The target was a DUF2795 domain-containing protein from Robbsia, possibly a single domain of it: MATGFHADGQGKPDSMSANLQAALATVSFPANKDRVMDAARESGVSNDVLIALDGLPETDYADADALLHALG

The starting binder was a 118-residue nanobody: QVQLVESGGGLVQPGGSLRLSCVDSRSIIPFLTSNWYRQAPGKERELVAALNKDGRASYADSVKGRFTISRDNAKNTVYLQMRDLKPEDTAVYYCNLYSFRELRPGPWGQGTQVTVSS

In silico complex, binder last:
Amino acid sequence: MATGFHADGQGKPDSMSANLQAALATVSFPANKDRVMDAARESGVSNDVLIALDGLPETDYADADALLHALG
Amino acid sequence: QVQLVESGGGLVQPGGSLRLSCVDSRSIIPFLTSNWYRQAPGKERELVAALNKDGRASYADSVKGRFTISRDNAKNTVYLQMRDLKPEDTAVYYCNLYSFRELRPGPWGQGTQVTVSS
Repeated sequence: MATGFHADGQGKPDSMSANLQAALATVSFPANKDRVMDAARESGVSNDVLIALDGLPETDYADADALLHALG
Repeated sequence: QVQLVESGGGLVQPGGSLRLSCVDSRSIIPFLTSNWYRQAPGKERELVAALNKDGRASYADSVKGRFTISRDNAKNTVYLQMRDLKPEDTAVYYCNLYSFRELRPGPWGQGTQVTVSS
């Protein structure tokens, strides 16, 4: 019988979600895309998070929620 | 629930091309980010391409210029067009939908094997 949900990687929490939240916590809003990308790189997040954030439009974001909404 | 089915993998020579497909039975692809991941033996799963709801694509450096992610909303399908394939592209490829608004991935499919061998 299937157990339902399996975490990403051998019982780990979903790493994209956790790493994205950690990266966004280091950003001083309001921020444009370049500032968000710089903060993420400096915080040492995985390449997956950097790829995901690269999808942001080139605009200013008032807060993390606005940023996440823009990604979709 | 959401069911993703990947297809289009196979054995191909270096320099060859493949197009992978991922079909979503619930028709939610236009509202979420569509991702292609890959996992080679002994390695961790890595994101190779992402296409957000607004149609903006992002790629891992290792595949930029060779892979193209796209979607056909009418068919509830997302594609990964792979060109100039190399042995290091050998992996199982998975599609996955991600909700940034909920900060949660959808379920994973079984994947499709791509093998690049001379």

The site was largely helical. The binder's CDR3 loop lay against target Met16, Leu20, Ala52, Leu68 and Leu71, CDR1 and CDR2 hydrogen-bonded to the target backbone near its C-terminus, and framework Leu47 rested on target Asp48 and Ile51. Numbering is sequential along each chain rather than by an antibody scheme. Nothing was measured in the laboratory; structures and effects alike came from a computational model.

## Variant 1

The first variant combined Arg56Gly in CDR2 with Ser99Asp and Arg101Pro in CDR3. Arg56 had rested on target Gly55 and Pro57, Ser99 had grazed target Gly72, and Arg101 had lain against target His69. The predicted effect was positive, and this became the working design.

Pro101 covered target Leu68, His69 and Gly72, while Gly56 made no lasting contact and Asp99 remained marginal. Binder Thr33 and Tyr98 gained hydrogen bonds to the backbone of target Gly72 and Ser17, respectively, and binder Ser58 lost one to target Gly55. Proline may have stiffened CDR3 against the target's last helix, although its contribution was not isolated.

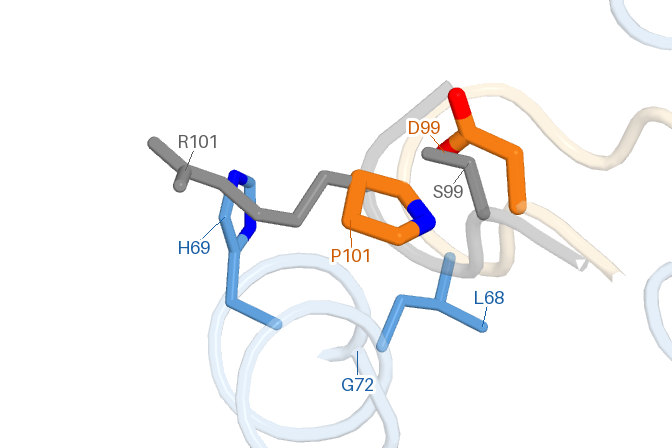
Arg101Pro and Ser99Asp beside target Leu68, His69 and Gly72, with old side chains gray, new ones orange and target residues blue. These views use one predicted model apiece and draw its polar contacts as dashes; the text counts only contacts that most of the models share.

## Variant 2

Leu103Gly removed a CDR3 side chain that had packed against target Leu20, Gln21 and Leu68, at a position whose backbone bonded to target Ser17. The substitution was predicted to be severely damaging, and the binder could no longer be placed reliably. Glycine probably left a hydrophobic surface uncovered and loosened the loop.

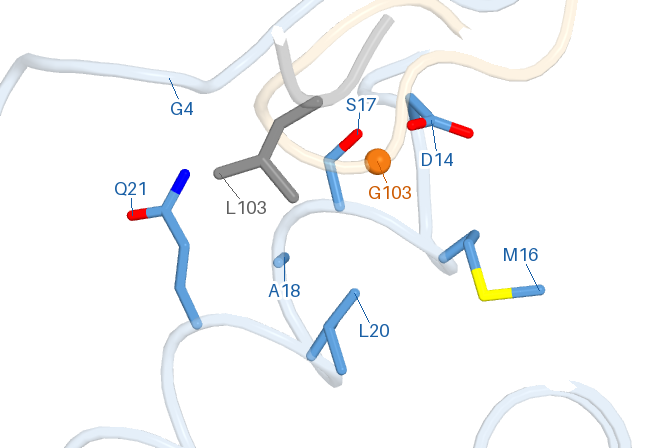
Leu103Gly, overlaid on the earlier pose, near target Ser17, Leu20 and Gln21.

## Variant 3

Ser58Arg in CDR2 accompanied Phe100Met and Arg104Met in CDR3. Ser58 had contacted target Ile51 and Asp54, Phe100 had sat among target Leu20, Ala52, Leu68, Leu71 and Gly72, and Arg104 had brushed target Ser17. By the model, this variant was far less likely to bind. No dependable pose emerged; crowding at binder position 58 and loss of the aromatic ring were both plausible causes.

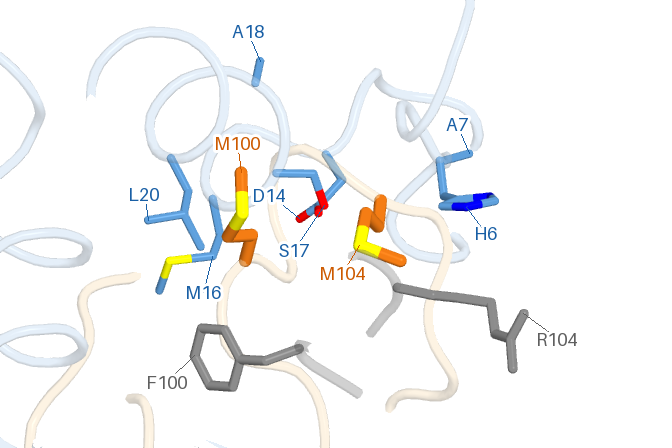
Phe100Met and Arg104Met, overlaid on the earlier pose, near target Met16, Ser17 and Leu20.

## Variant 4

Phe100Tyr, Leu103Met and Pro105His all fell in CDR3. Phe100 and Leu103 had shared the patch around target Leu20 and Leu68, and Pro105 had touched target Asp14. The set was predicted to be tolerated, with no clear gain, and was not carried forward.

Tyr100 kept the ring's contacts and added target Met16, Met103 retained target Ser17, Gln21 and Leu68, and His105 hydrogen-bonded to target Asp14. Binder Tyr98 lost its bond to the backbone of target Ser17. Preserving an aromatic ring and a long nonpolar side chain apparently satisfied the patch.

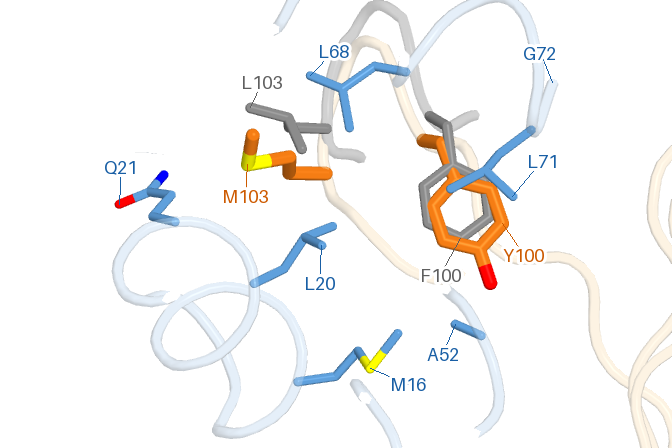
Phe100Tyr and Leu103Met among target Met16, Leu20, Gln21, Leu68 and Leu71.

## Variant 5

Ser58Gly altered a CDR2 residue that had hydrogen-bonded to the backbone of target Ile51 and packed against target Ile51 and Asp54. The substitution was expected to enhance affinity and entered the working design. Gly58 only skimmed target Ile51, Asp54 and Gly55, and binder Leu103 lost contact with target Leu20. The contacts did not explain the gain, though glycine may have eased the fit against the helix.

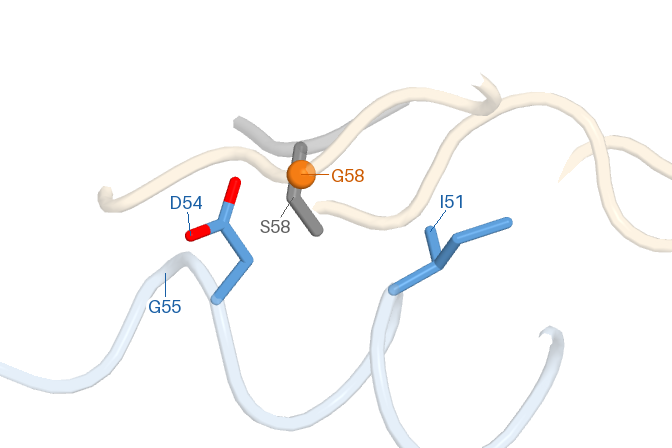
Ser58Gly opposite target Ile51, Asp54 and Gly55.

## Variant 6

Pro30Arg in CDR1 was joined by Asn52Ser and Asp54Val in CDR2. Pro30 had lacked a stable partner, Asn52 had bonded to the backbone of target Gly55 and touched target Leu71, and binder Asp54 had grazed target Ala70. The model rated the variant more likely to bind, and all three substitutions were kept.

Ser52 preserved asparagine's contacts and also packed against target Gly55, Val54 settled on target Pro57, and Arg30 stayed off the interface. A smaller hydrogen-bond donor and a nonpolar neighbor for the proline ring plausibly suited this edge, but their effects could not be separated.

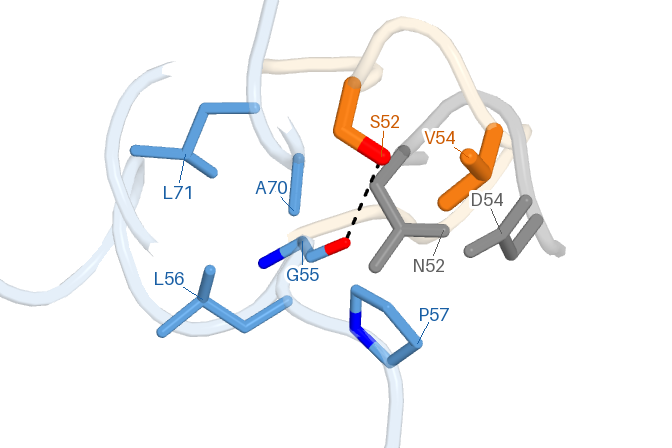
Asn52Ser and Asp54Val beside target Gly55, Pro57, Ala70 and Leu71.

## Variant 7

Tyr59Phe in CDR2 was combined with Asp99Asn and Glu102Asn in CDR3. Tyr59 had brushed target Ile51, while Asp99 by now hydrogen-bonded to target His6 and Glu102 lay against it. The predicted effect was strongly negative.

Neither asparagine engaged the histidine, and Phe59 only skimmed target Ile51 and Asp54. The acidic pair may have helped hold the target's N-terminal loop, since carboxylates accept hydrogen bonds more strongly than amides do.

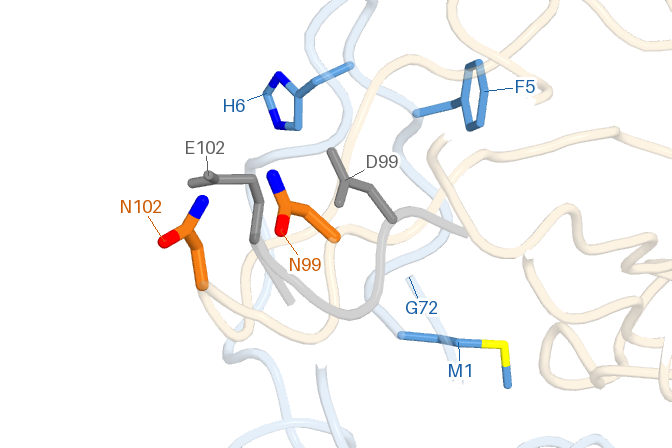
Asp99Asn and Glu102Asn near target Phe5, His6 and Gly72.

## Variant 8

This variant carried the reversion Ser52Asn with Pro101Tyr and Leu103Arg. Ser52 had contacted target Gly55 and Leu71, Pro101 target Leu68, His69 and Gly72, and Leu103 target Ser17, Gln21 and Leu68. Affinity was expected to fall sharply.

Asn52 still bonded to target Gly55, but Tyr101 and Arg103 both left target Leu68. Binder Leu32 and Thr33 lost target Gly72, and binder Lys53 lost its bond to target His69. A new salt bridge from binder Lys64 to target Asp54 seemingly could not offset the looser fit on the last helix.

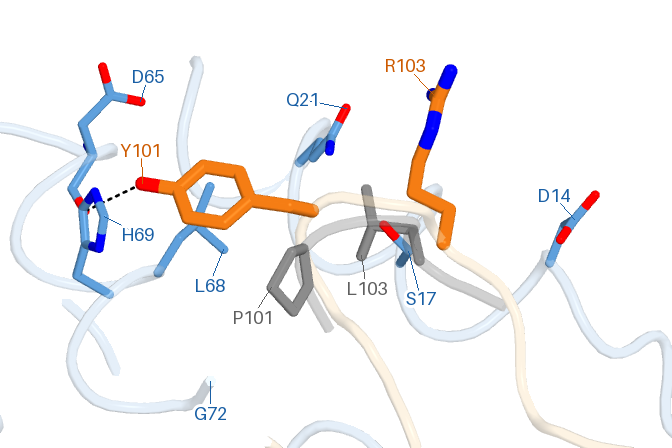
Leu103Arg and Pro101Tyr near target Ser17, Gln21, Leu68 and His69.

## Variant 9

Ile29Leu moved a side-chain branch in a CDR1 residue that had no persistent target contact. The variant was much less likely to bind, by the model, which found no trustworthy pose. Contacts offered no explanation; isoleucine may have supported the loop's shape from within.

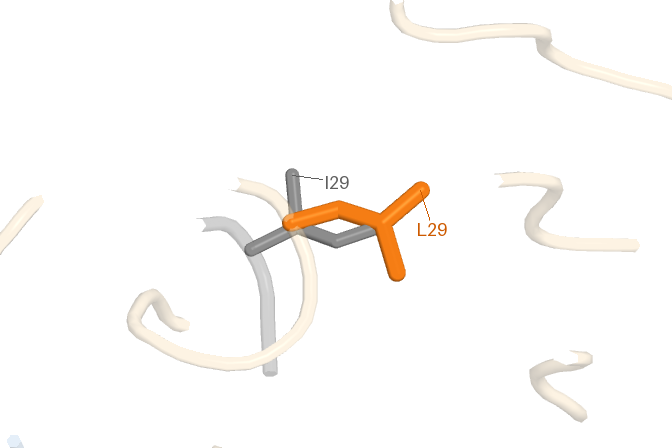
Ile29Leu, with no target residue close enough to be drawn.

## Variant 10

Ala57Pro and Tyr59Arg in CDR2 were tested with Asp99Ala. Ala57 had grazed target Asp54 and Gly55, Tyr59 had brushed target Ile51, and Asp99 had bonded to target His6. Together they were predicted to be highly damaging, and the arrangement of the complex became uncertain. Alanine could not keep the side-chain hydrogen bond, and proline may also have distorted CDR2.

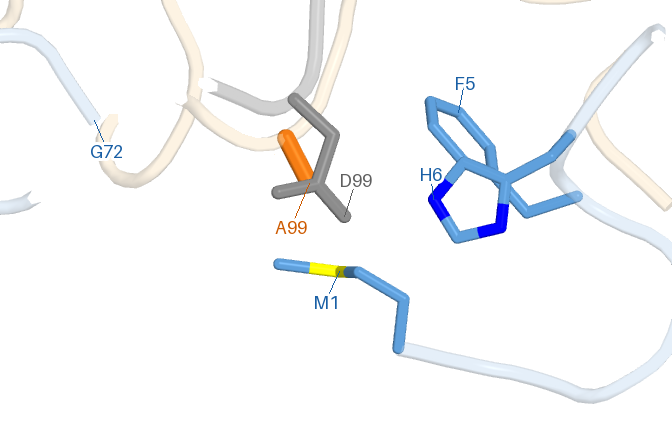
Asp99Ala, overlaid on the earlier pose, near target Phe5, His6 and Gly72.

## Variant 11

Ile28Thr, Lys53Arg and Pro101Arg changed one residue in each CDR. Ile28 had rested on target Phe5, Lys53 had bonded to the backbone of target His69 and Leu71, and Pro101 had covered target Leu68, His69 and Gly72. A large negative effect was predicted.

Arg101 formed a salt bridge with target Asp65, and both arginines bonded to target His69. However, Thr28 left target Phe5, Arg101 left target Leu68, binder Leu32 and Thr33 lost target Gly72, and binder Ser52 lost its bond to target Gly55. New polar contacts again seemed a poor exchange for close packing and the existing backbone bonds.

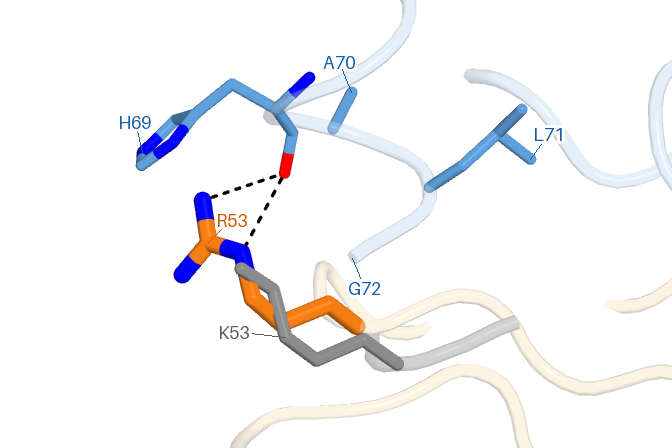
Lys53Arg beside target His69, Ala70, Leu71 and Gly72.

## Variant 12

Thr33Val in CDR1 came with Ala50Gly and Lys53Gly in CDR2. Thr33 and Lys53 had between them bonded to the backbone of target His69, Leu71 and Gly72, and Ala50 had lightly touched target Ile51 and Ala52. The combination was expected to reduce affinity greatly and gave no reliable pose. Removing the hydroxyl and amino groups probably deprived the target's helix end of hydrogen-bond donors, while the glycines may have slackened CDR2.

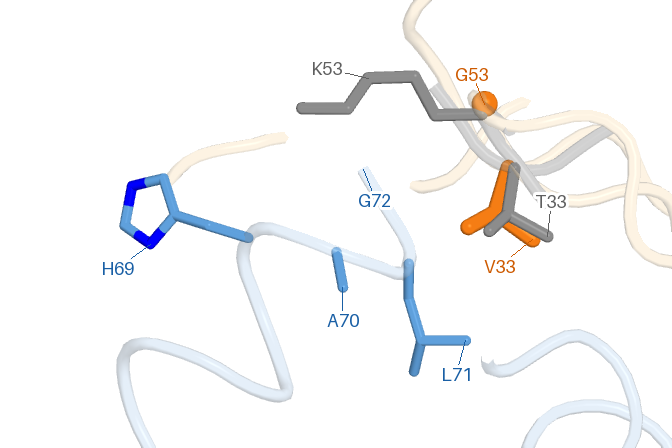
Thr33Val and Lys53Gly, overlaid on the earlier pose, near target His69, Leu71 and Gly72.

## Variant 13

Ile28Met, Val54Ile and Tyr98Leu were introduced together. Ile28 had touched target Phe5 and Val54 target Pro57, while Tyr98 in CDR3 had packed against target Asp14 and Met16 and bonded to target Asp14 and Ser17. Binding became far less likely, by the model, and no pose was well defined. Leucine's inability to supply tyrosine's hydrogen bonds was one possible cause.

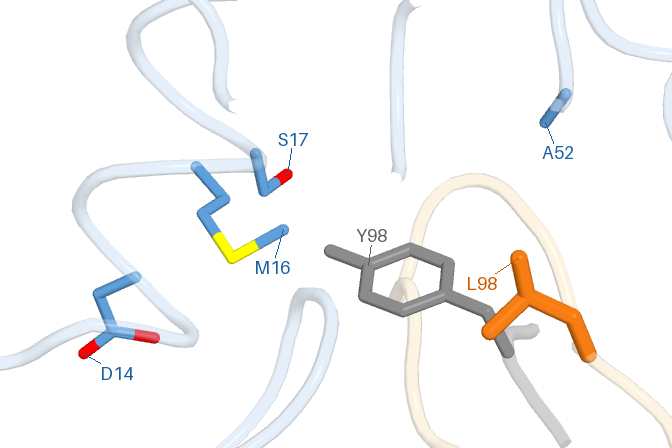
Tyr98Leu near target Asp14, Met16 and Ser17.

## Variant 14

Pro107Arg replaced a residue at the end of CDR3 that had lain against target Phe5. This substitution was predicted to be very damaging, leaving the binder without a convincing placement. Proline's compact ring probably suited the aromatic partner, and restrained the loop, in ways that a long, charged side chain could not.

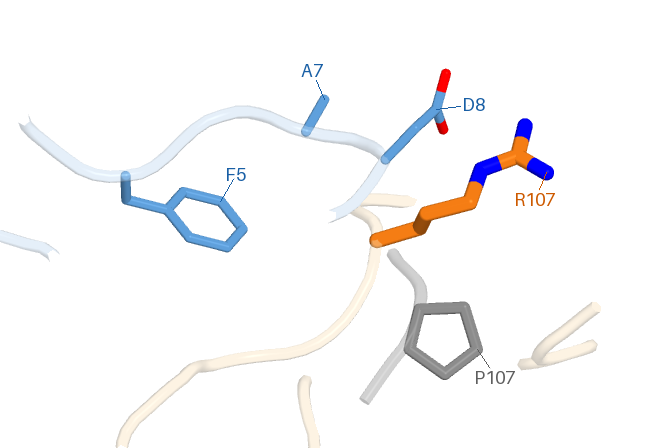
Pro107Arg near target Phe5, Ala7 and Asp8.

## Variant 15

Tyr59Met, Asp99Leu and Glu102Thr replaced the tyrosine that had grazed target Ile51 and the acidic pair beside target His6. The predicted effect was heavily negative, and new contacts could not be assigned. The result fitted a role for Asp99, although every replacement of it so far had also altered binder Tyr59.

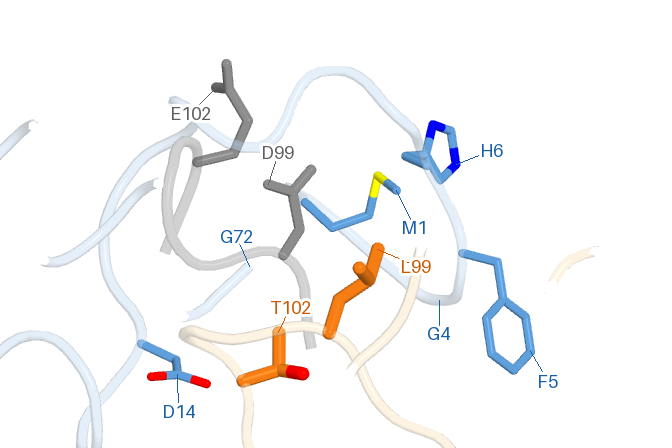
Asp99Leu and Glu102Thr near target Met1, Phe5 and His6.

## Variant 16

Tyr98Arg changed only the residue that had spanned target Asp14, Met16 and Ser17. A steep reduction in affinity was expected, and the model settled on no clear pose. Although arginine could in principle pair with the aspartate, this position apparently needed tyrosine's combination of a flat ring and a well-placed hydroxyl.

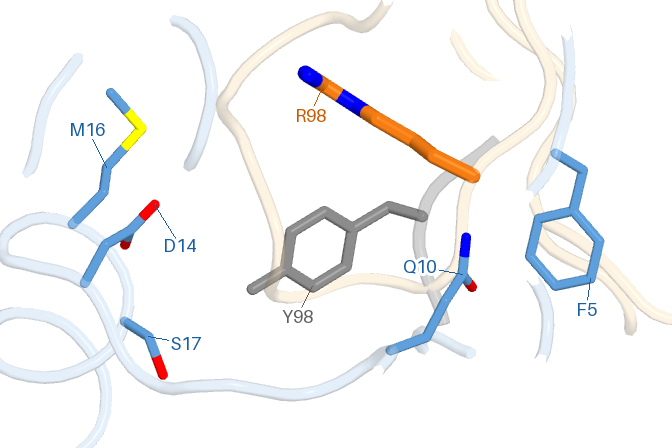
Tyr98Arg near target Asp14, Met16 and Ser17.

## Variant 17

Ser52Thr and Val54Gly were paired with Pro101Arg. Ser52 had contacted target Gly55 and Leu71, Val54 target Pro57, and Pro101 target Leu68, His69 and Gly72. The model judged this variant much less likely to bind.

Thr52 kept serine's contacts, but Gly54 left target Pro57 and Arg101 scarcely reached proline's former partners. Binder Leu32 and Thr33 lost target Gly72, and binder Lys53 lost its bond to target His69. Those CDR1 losses had accompanied every replacement of Pro101, suggesting that proline helped position the target's C-terminus.

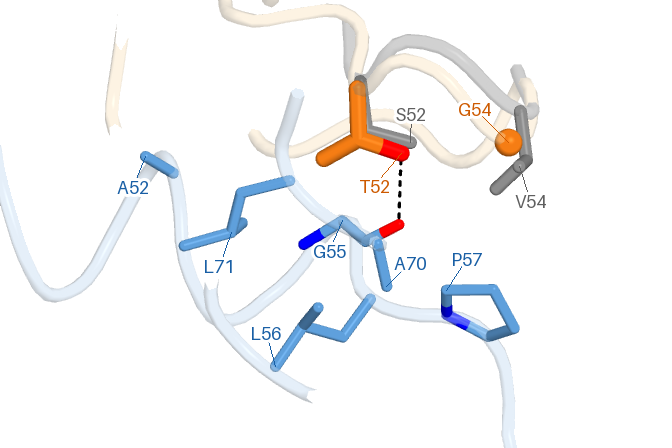
Ser52Thr and Val54Gly beside target Gly55, Pro57, Ala70 and Leu71.

## Variant 18

Lys53Met in CDR2 accompanied Leu97Phe and Asp99Met in CDR3. Lys53 had bonded to the backbone of target His69 and Leu71, Leu97 had rested on target Phe5, and Asp99 had bonded to target His6. The substitutions were predicted to be severely damaging, with no credible pose. The methionines presumably forfeited polar contacts, and the larger Phe97 may have crowded the N-terminal loop of the target.

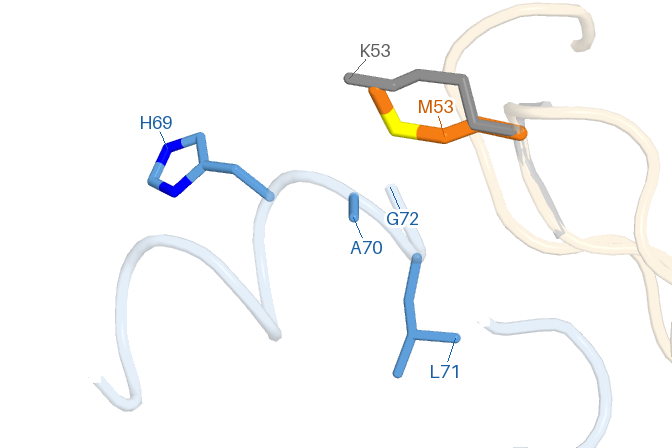
Lys53Met, overlaid on the earlier pose, near target His69, Leu71 and Gly72.

## Variant 19

Leu32Ile in CDR1 was combined with Tyr98Trp and Leu103Ile. Leu32 had touched target Met1, Phe5 and Gly72, Tyr98 target Asp14, Met16 and Ser17, and Leu103 target Ser17, Gln21 and Leu68. The predicted effect was strongly negative, and the binding geometry was unresolved. Each substitution kept its broad chemical class, so shape or the tyrosine hydroxyl probably mattered, though no single change could be blamed.

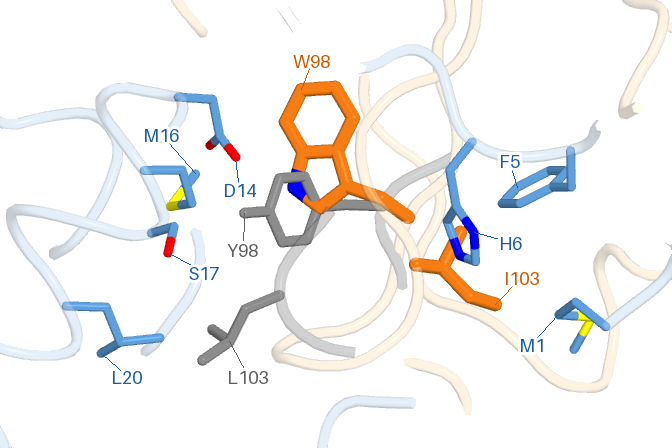
Tyr98Trp and Leu103Ile, overlaid on the earlier pose, near target Asp14, Met16, Ser17 and Leu20.

## The resulting design

The best design overall was variant 6: QVQLVESGGGLVQPGGSLRLSCVDSRSIIRFLTSNWYRQAPGKERELVAALSKVGGAGYADSVKGRFTISRDNAKNTVYLQMRDLKPEDTAVYYCNLYDFPELRPGPWGQGTQVTVSS

It carried Pro30Arg, Asn52Ser, Asp54Val, Arg56Gly, Ser58Gly, Ser99Asp and Arg101Pro. By the model it was far more likely to bind than the starting nanobody, although its interface was predicted with only moderate confidence.

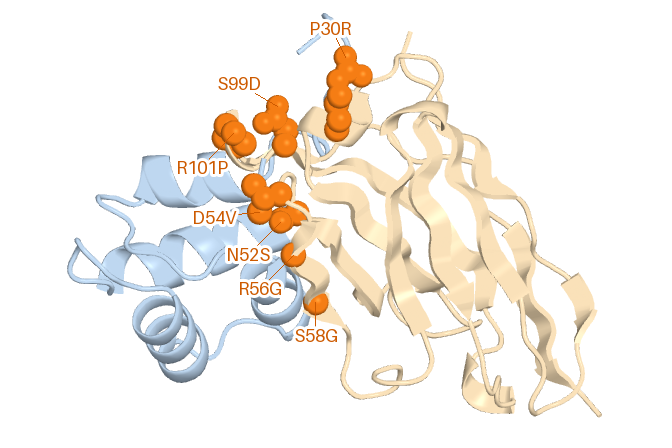
The final complex, with the target pale blue, the binder pale orange and side chains that differ from the start as orange spheres.

The predictions favored a hydrophobic CDR3 center on the target's helices: an aromatic ring at binder position 100, proline at 101, and leucine or methionine at 103, with Tyr98 reaching target Asp14, Met16 and Ser17. They also favored holding both ends of the target. Binder Thr33 and Lys53 supplied hydrogen bonds to its C-terminal backbone, the binder's nonpolar Ile28, Leu32, Leu97 and Pro107 surrounded target Phe5, and its acidic Asp99 and Glu102 met target His6. In CDR2, the preferred combination was glycine at 56 and 58, serine at 52 and valine at 54.

Only the preferences for binder Ile29, Gly58, Tyr98, Leu103 and Pro107 rested on single substitutions; the rest were inferred from combinations. The predictions argued against arginine at binder positions 98, 101, 103 and 107, against trading close packing for new salt bridges, and against assuming that a conservative substitution away from the interface would be harmless.